Designing a minibinder against a CcmL/EutN shell protein

A tryptophan on a helix, with an aspartate beside it, marks the site studied here on the carboxysome shell and ethanolamine utilization microcompartment protein CcmL/EutN from Bacillota. Every structure and binding outcome below came from computation rather than measurement.

Target: MKSSLGLIEVSSIPKGIAILDNIIKKVEVDVLKARSICPGKYMILVGGNTSCIRMAVDAANKLGQRFIIKSNVINNLNSQVLSAIKGNIKPQNINALGIIETKNAISSILIADMVWDASEVEIIKIKLGNGVGGKGILAFTGDIASVKNAMEYYKYKKEVHKAIIDQEIITSPNITTINSI

Starting binder: SEEERQVRRARQLLEKIKFAFNRARAESPRLTEEQRRILRQHLESLQRYFRRYPGRFTARERREAQEIRRKVNQ

In silico complex, binder last:
């Protein structure tokens, strides 16, 4: 999958499952993740070409109505963010570490795409609901100036600013700290 | 060495610039002002690498950066 990502977070597990089934029957998409997350939410991440992904997200919004917590499309997702979603990240060198916590899981993916695009940073890890109470956790690295630049960029983006719970910058993090992420 | 790390960072930055430019043009024939601002910022950073290490970058790499800069400034 080299194109777009559809992101859907649903406040009802039965509705989420129905949405997933509707999408895969109507539209050609790759299901990257589809599962329940705490507290009683359902997360759907689908990949495919842009027109298919927009159709899938539109169908989800129509079927899910008030149960849609958040839905978005990211056009042409970069491979580093995609790898982080899949859990295939090998950080090489960490000069400064940026850590962001979000209220909903998919907001961390949106921020990851934003900061990668806007700053000279590398995405280290994205946690999506499991083990973090249905929240999102994003970790990224770069020079201190680049990490600070990234932190200032997304704060005011309407798509995500209300979802941010907390953020920290850690300079020259100890290996124990890095491993705890 | 430090020079090798900086040249590698510059090449990664050029690839980021190419990716972001192509993604933006696939969405619309015109870049938004925010897209232009971000791309200009990256291109300025890349130009500093080119000036600092003049013998380390190919003519192709310089042409790719120059062409994107021209289009961003239109």
């Amino acid at each position: 999958m080299k194109s777009s990502l559809g992101l859907i977070e649903v406040s009802s597990i039965p509705k989420g499952i129905a949405i997933l089934d509707n999408i895969i029957k109507k539209v050609e998409v790759d299901v990257l993740k589809a599962r329940s997350i705490c507290p009683g939410k359902y997360m759907i991440l689908v990949g495919g070409n842009t027109s298919c992904i927009r159709m899938a997200v539109d169908a989800a919004n129509k079927l899910g109505q008030r149960f849609i917590i958040k839905s978005n499309v990211i056009n042409n997702l970069n491979s580093q963010v995609l790898s982080a979603i899949k859990g295939n990240i090998k950080p090489q060198n960490i000069n400064a570490l940026g850590i962001i916590e979000t209220k909903n899981a998919i907001s961390s993916i949106l921020i990851a795409d934003m900061v990668w695009d806007a700053s000279e940073v590398e995405i280290i890890k994205i946690k999506l609901g499991n083990g973090v109470g249905g929240k999102g956790i994003l970790a990224f690295t770069g020079d201190i100036a680049s990490v600070k630049n990234a932190m200032e960029y997304y704060k005011y983006k309407k798509e995500v600013h209300k979802a941010i719970i907390d953020q920290e910058i850690i300079t020259s993090p100890n290996i124990t700290t890095i491993n705890s992420i | 060495s430090e020079e090798e790390r900086q040249v590698r960072r510059a090449r990664q930055l050029l690839e980021k610039i190419k990716f972001a430019f192509n993604r933006a043009r696939a969405e619309s024939p015109r870049l938004t002002e925010e897209q232009r601002r971000i791309l200009r910022q990256h291109l300025e950073s890349l130009q500093r690498y080119f000036r600092r290490y003049p013998g380390r970058f190919t003519a192709r790499e310089r042409r790719e950066a120059q062409e994107i800069r021209r289009k961003v400034n239109q």

The 74-residue binder met the target with two helices. Its first helix lay against target W116 and the loop around N76, while its second ran past target Y153 and the stretch from D117 to E120.

Mutant 1. Four binder residues changed: R to K at position 9, L to R at 13, I to R at 38 and H to Q at 42. R9 had formed a salt bridge with target D143, L13 had rested on E120, I38 had lain against A118 and Y153, and H42 had hydrogen-bonded to the D117 backbone while touching S119. The variant was predicted to bind far less strongly than the starting design and was dropped. No reliable pose emerged. Putting arginines at two nonpolar packing positions may have been costly, but the four effects could not be separated.

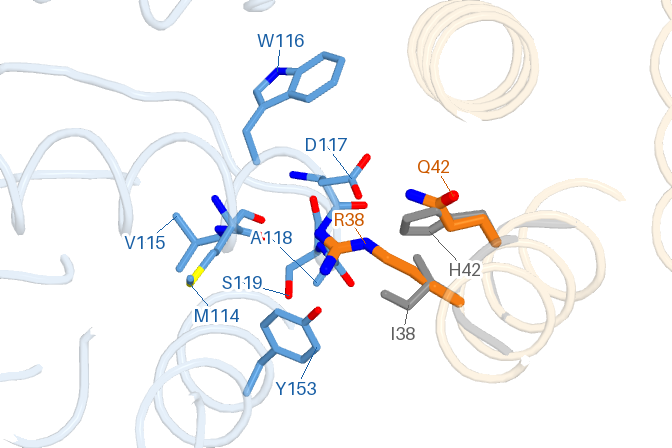
I38R and H42Q overlaid on the earlier pose near target D117, A118, S119 and Y153, with old side chains gray, new ones orange and target residues blue. The close-ups each come from a single predicted structure, whose polar contacts are dashed; the text counts only contacts that most of the models share.

Mutant 2. The only mutation was H to M at position 42, the second-helix residue that met target D117 and S119. The computed outcome was a large loss of binding, and the starting design stayed. The complex could not be modelled with confidence. Methionine can pack but cannot donate a hydrogen bond to a backbone carbonyl. Since glutamine, which can, had not rescued mutant 1, the shape of the histidine ring may have mattered too.

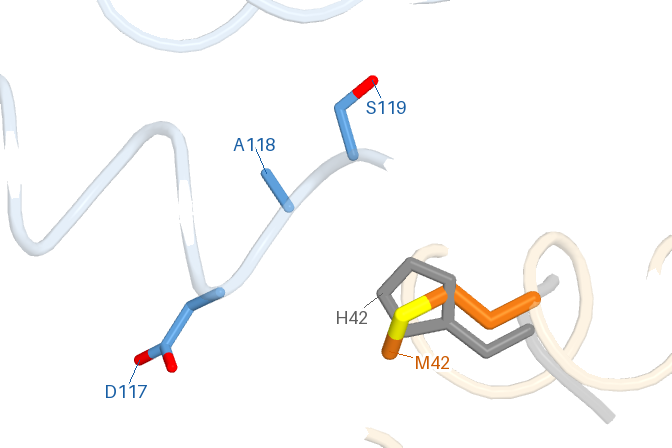
H42M beside target D117, A118 and S119.

Mutant 3. Farther along the second helix came Y to R at position 49, where the tyrosine had only grazed target E120. The prediction classed this mutation as affinity-enhancing, and it became the running best. R49 formed a salt bridge with E120, probably because its long, positive side chain suited the carboxylate better than an uncharged ring did.

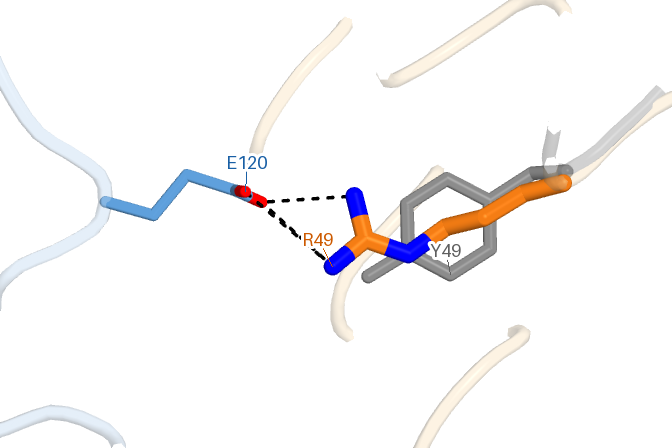
Y49R beside target E120.

Mutant 4. This combined F to Y at position 19, E to Q at 27, E to R at 34 and R to N at 49. F19 had packed against target N78 and W116, and E27 against N75. E34 had engaged Y153 and paired with K157, and R49 had paired with E120. These mutations yielded a binder expected to grip far less firmly than the running best, so none was kept. Its placement was uncertain. Two salt bridges were given up, and R34 would have faced a like charge in K157, either of which could have contributed.

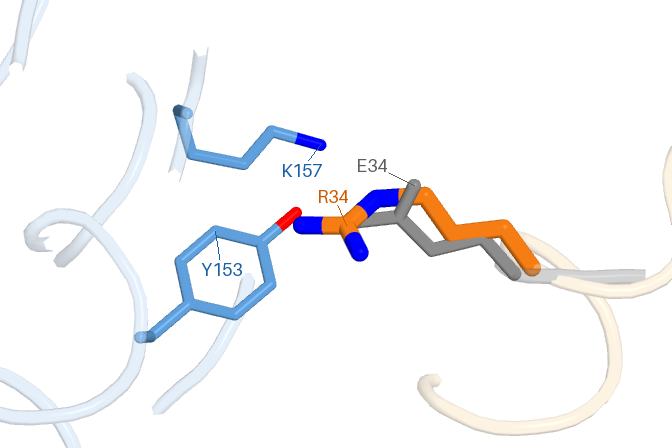
E34R overlaid on the earlier pose near target Y153 and K157.

Mutant 5. The first helix received R to K at position 9, F to P at 19, R to H at 23 and E to F at 27. The old residues at 9, 19 and 27 had touched target D143, N78 and W116, and N75, respectively. R23 had hydrogen-bonded to the backbone of N75 and N76 and formed salt bridges with D113 and D117. The running best remained by far the better predicted binder. The mutant had no dependable pose. Proline tends to break helices, and histidine lacks arginine's reach and steady charge, so there were several plausible causes.

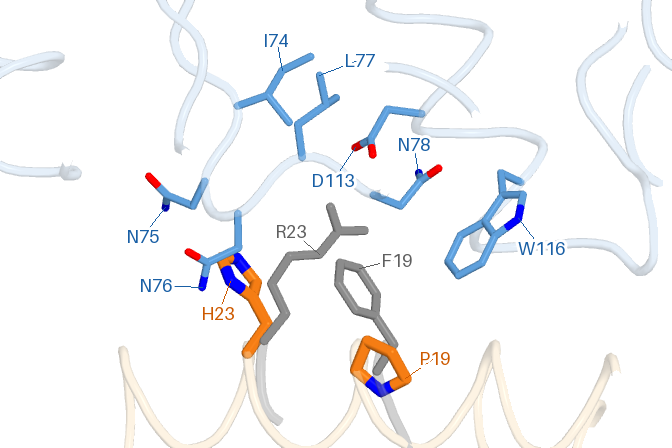
R23H and F19P overlaid on the earlier pose near target N76, N78, D113 and W116.

Mutant 6. The mutations were R to E at position 9, L to F at 13, A to V at 20 and R to Y at 23. Binder R9 had paired with target D143, L13 had leaned on E120, A20 had brushed D117, and R23 had linked the N76 loop to D113 and D117. Modelled binding fell far below the running best, and the set was discarded. No trustworthy complex was obtained. Removing two positive charges and adding a negative one probably suited this acidic surface poorly, though no mutation was tested alone.

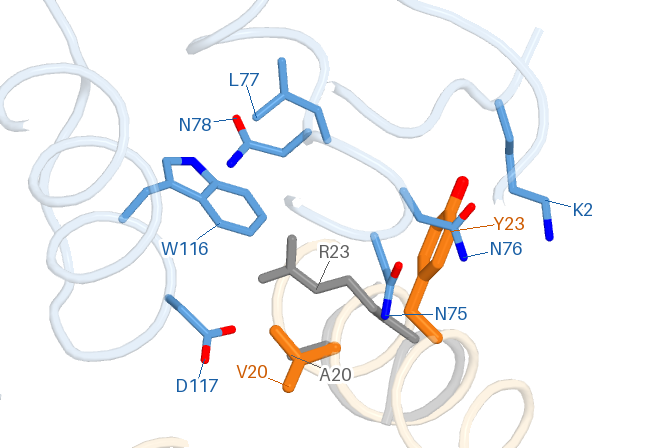
R23Y and A20V overlaid on the earlier pose near target N76, W116 and D117.

Mutant 7. Here the changes were K to V at position 16, F to N at 19 and Q to G at 41. K16 had lain along target W116 and hydrogen-bonded to the backbone of W116 and S119. F19 had also covered W116, while Q41 had scarcely reached N149. The variant was computed to bind much more weakly than the running best, which stood. Its binding mode was unresolved. Both residues covering the tryptophan had been shortened, a likely but unproven cause.

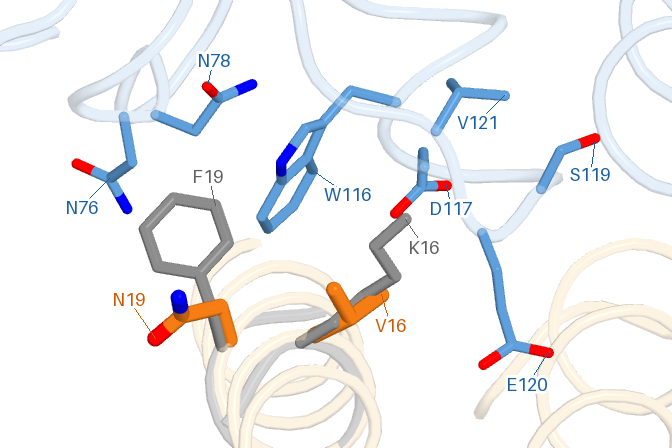
K16V and F19N overlaid on the earlier pose near target N78, W116 and S119.

Mutant 8. A single mutation, K to I at position 16, replaced the lysine that met target W116 and S119. The predicted result was a large loss of binding, and the lysine stayed. There was no convincing pose to inspect. Lysine offers both a hydrocarbon stem to lie on the indole and an amino group for backbone carbonyls. Isoleucine is shorter, branched and wholly nonpolar, which suggested that hydrophobic contact alone was insufficient here.

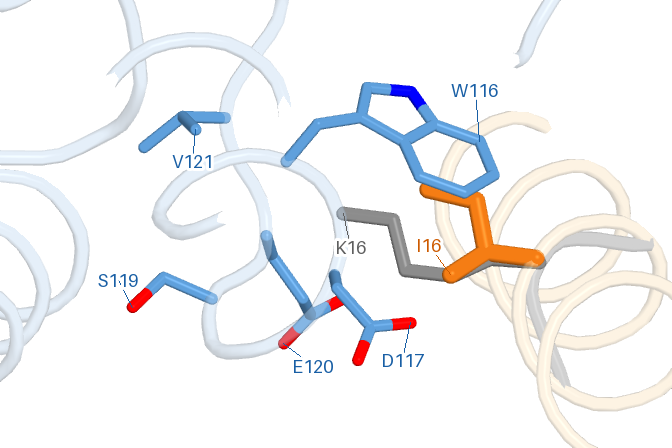
K16I overlaid on the earlier pose near target W116, S119 and V121.

Mutant 9. This carried K to G at position 16, F to Y at 19 and A to K at 20. Binder K16 and F19 had shared target W116, and A20 had sat just within reach of D117. The calculation classed it as strongly affinity-reducing, and it was set aside. It could not be docked with confidence. Given mutant 8, losing K16 may have been enough, so little could be concluded about Y19 or K20.

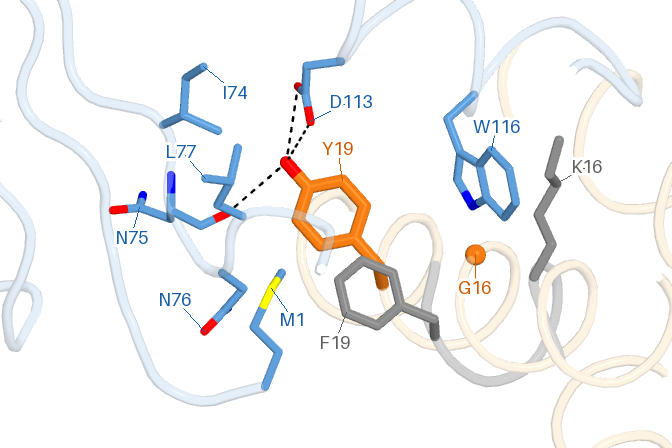
F19Y and K16G near target N76, D113 and W116.

Mutant 10. Three mutations came together: R to A at position 9, A to I at 20 and E to A at 44. R9 had paired with target D143, A20 had made slight contact with D117, and E44 had no persistent partner. They yielded a binder predicted to grip far more firmly, and all three were carried forward. I20 now packed against D117, A9 only skimmed E120, and binder I38 lost its contact with A118. Isoleucine may have filled a gap, and alanine at 44 removed a negative charge from a binder facing an acidic site, but the credit could not be divided. The R9 salt bridge was evidently dispensable in this setting.

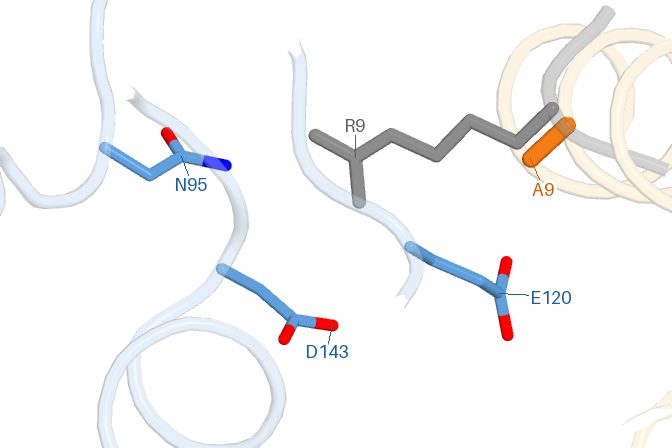
R9A near target N95, E120 and D143.

Mutant 11. The mutations were R to Q at position 5, I to D at 20, E to K at 27 and R to A at 37. R5 had no regular target contact, I20 had rested on D117, E27 had hydrogen-bonded to N75, and R37 had grazed Y153. The running best kept a wide lead in predicted binding. The mutant gave no credible pose. Aspartate at 20 would have set one carboxylate against another, perhaps compounded by the charge reversal at 27.

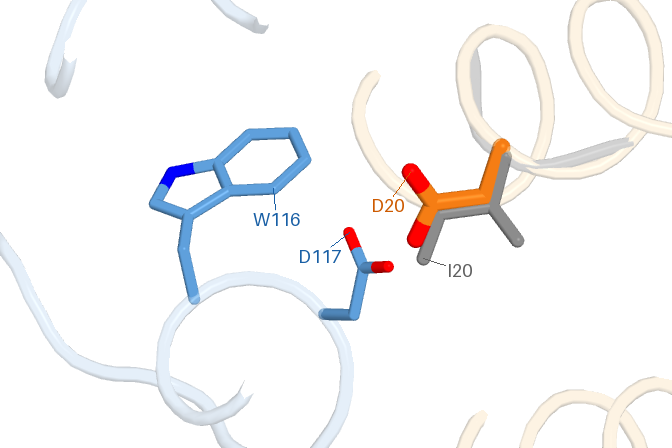
I20D overlaid on the earlier pose near target W116 and D117.

Mutant 12. R to E at position 30 reversed a charge in the binder loop between the first two helices, where the arginine had no lasting target contact. Computed binding paralleled the running best, which was retained. E30 found no partner either, so the position was probably too far from the target for its charge to matter.

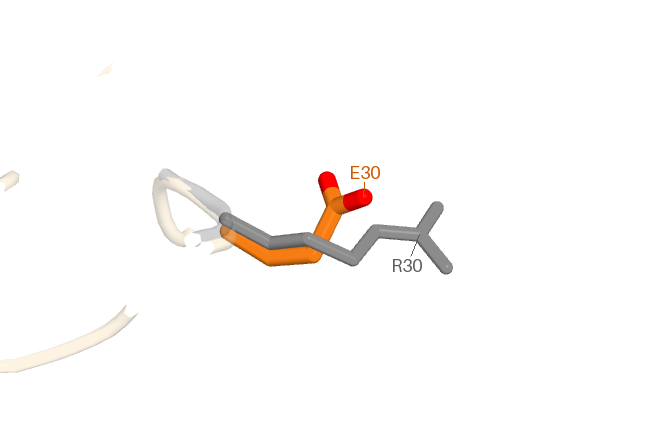
R30E, with no target residue close enough to be drawn.

Mutant 13. L to I at position 13 altered a first-helix residue that had packed against target E120. The variant was predicted to bind less strongly than the running best, and leucine stayed. I13 still lay against E120, but binder E27 no longer packed on N75. Branching nearer the backbone may have shifted the helix, though the contacts did not settle this.

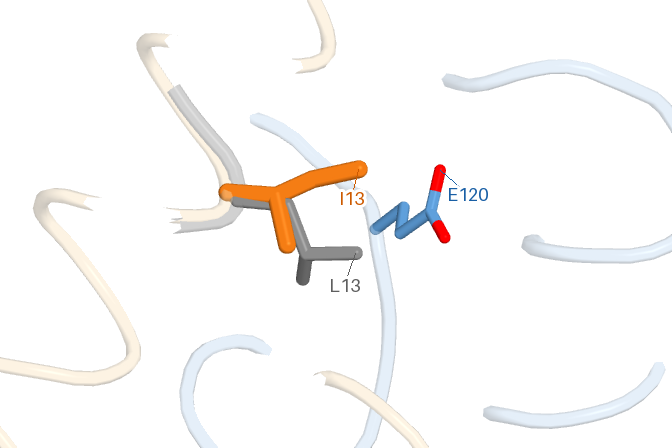
L13I beside target E120.

Mutant 14. The second helix took Q to G at position 41, R to Y at 49 and R to Q at 51. By now Q41 hydrogen-bonded to the backbone of target A118, while R49 paired with E120 and R51 had no stable partner. The modelled outcome was a loss of binding, and the mutations were not kept. G41 and Q51 made no consistent contact, Y49 hardly reached E120, and binder E27 lost its packing against N75. Reversing mutant 3 probably contributed, as may the lost hydrogen bond at 41.

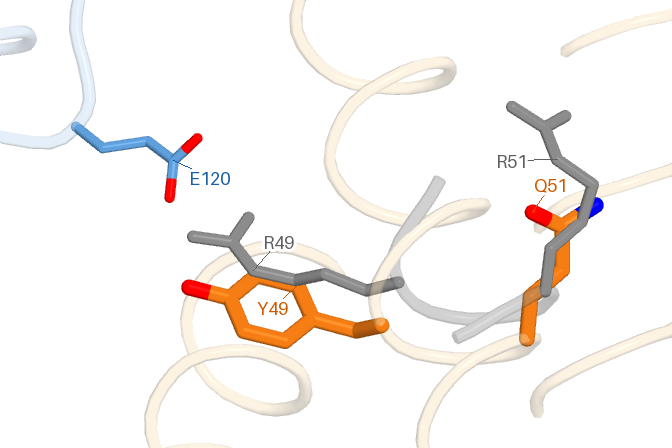
R49Y and R51Q near target E120.

Mutant 15. The changes were A to G at position 10, A to S at 26, L to H at 43 and A to D at 59, the last in the binder's third helix. None of the old residues had touched the target consistently. The prediction classed the set as affinity-enhancing, and it became the running best. The new residues made no steady contacts either, and binder S45 lost a hydrogen bond to target E120. The contacts did not explain the gain.

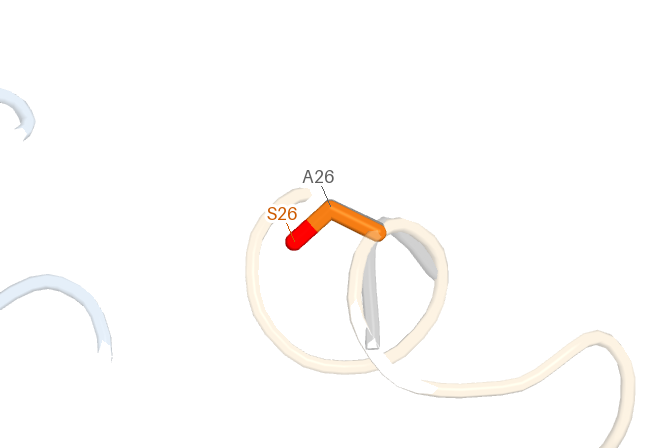
A26S, with no target residue close enough to be drawn.

The best design overall was mutant 15, which carried Y49R, R9A, A20I, E44A, A10G, A26S, L43H and A59D. It had a confidently modelled interface and was predicted to bind far better than the start. In this model binder R5, rather than position 9, formed the salt bridge with target D143.

Final binder: SEEERQVRAGRQLLEKIKFIFNRARSESPRLTEEQRRILRQHHASLQRRFRRYPGRFTDRERREAQEIRRKVNQ

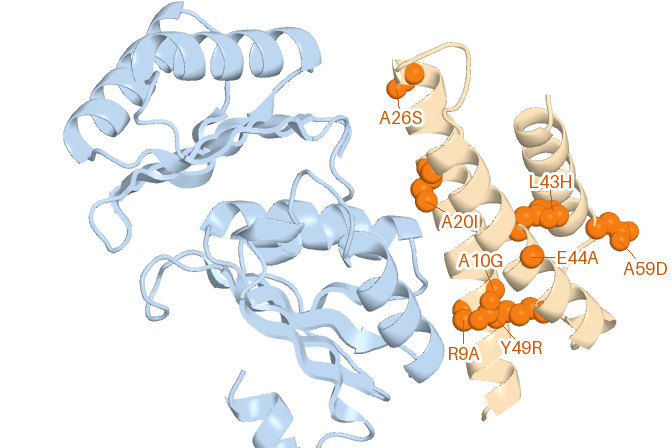
The final complex, with the target pale blue, the binder pale orange and the side chains that differ from the start as orange spheres.

For this target, the predictions favored a binder that bonded to exposed backbone and met acidic side chains with positive charge. Single mutations gave the clearest support: lysine at binder position 16 for target W116 and S119, histidine at 42 for the D117 backbone, arginine at 49 for E120, and leucine rather than isoleucine at 13.

The other preferences rested on contacts and combined mutations. The models favored phenylalanine at 19 over W116, a nonpolar residue such as isoleucine at 20 against D117, and arginine at 23 for D113 and D117. Around these, binder E27 held target N75, E34 held Y153 and K157, I38 lay on Y153, and Q41 reached the A118 backbone. The predictions argued against nonpolar replacements at 16 and 42 and, less directly, against proline in the first helix or like charges facing D117 and K157.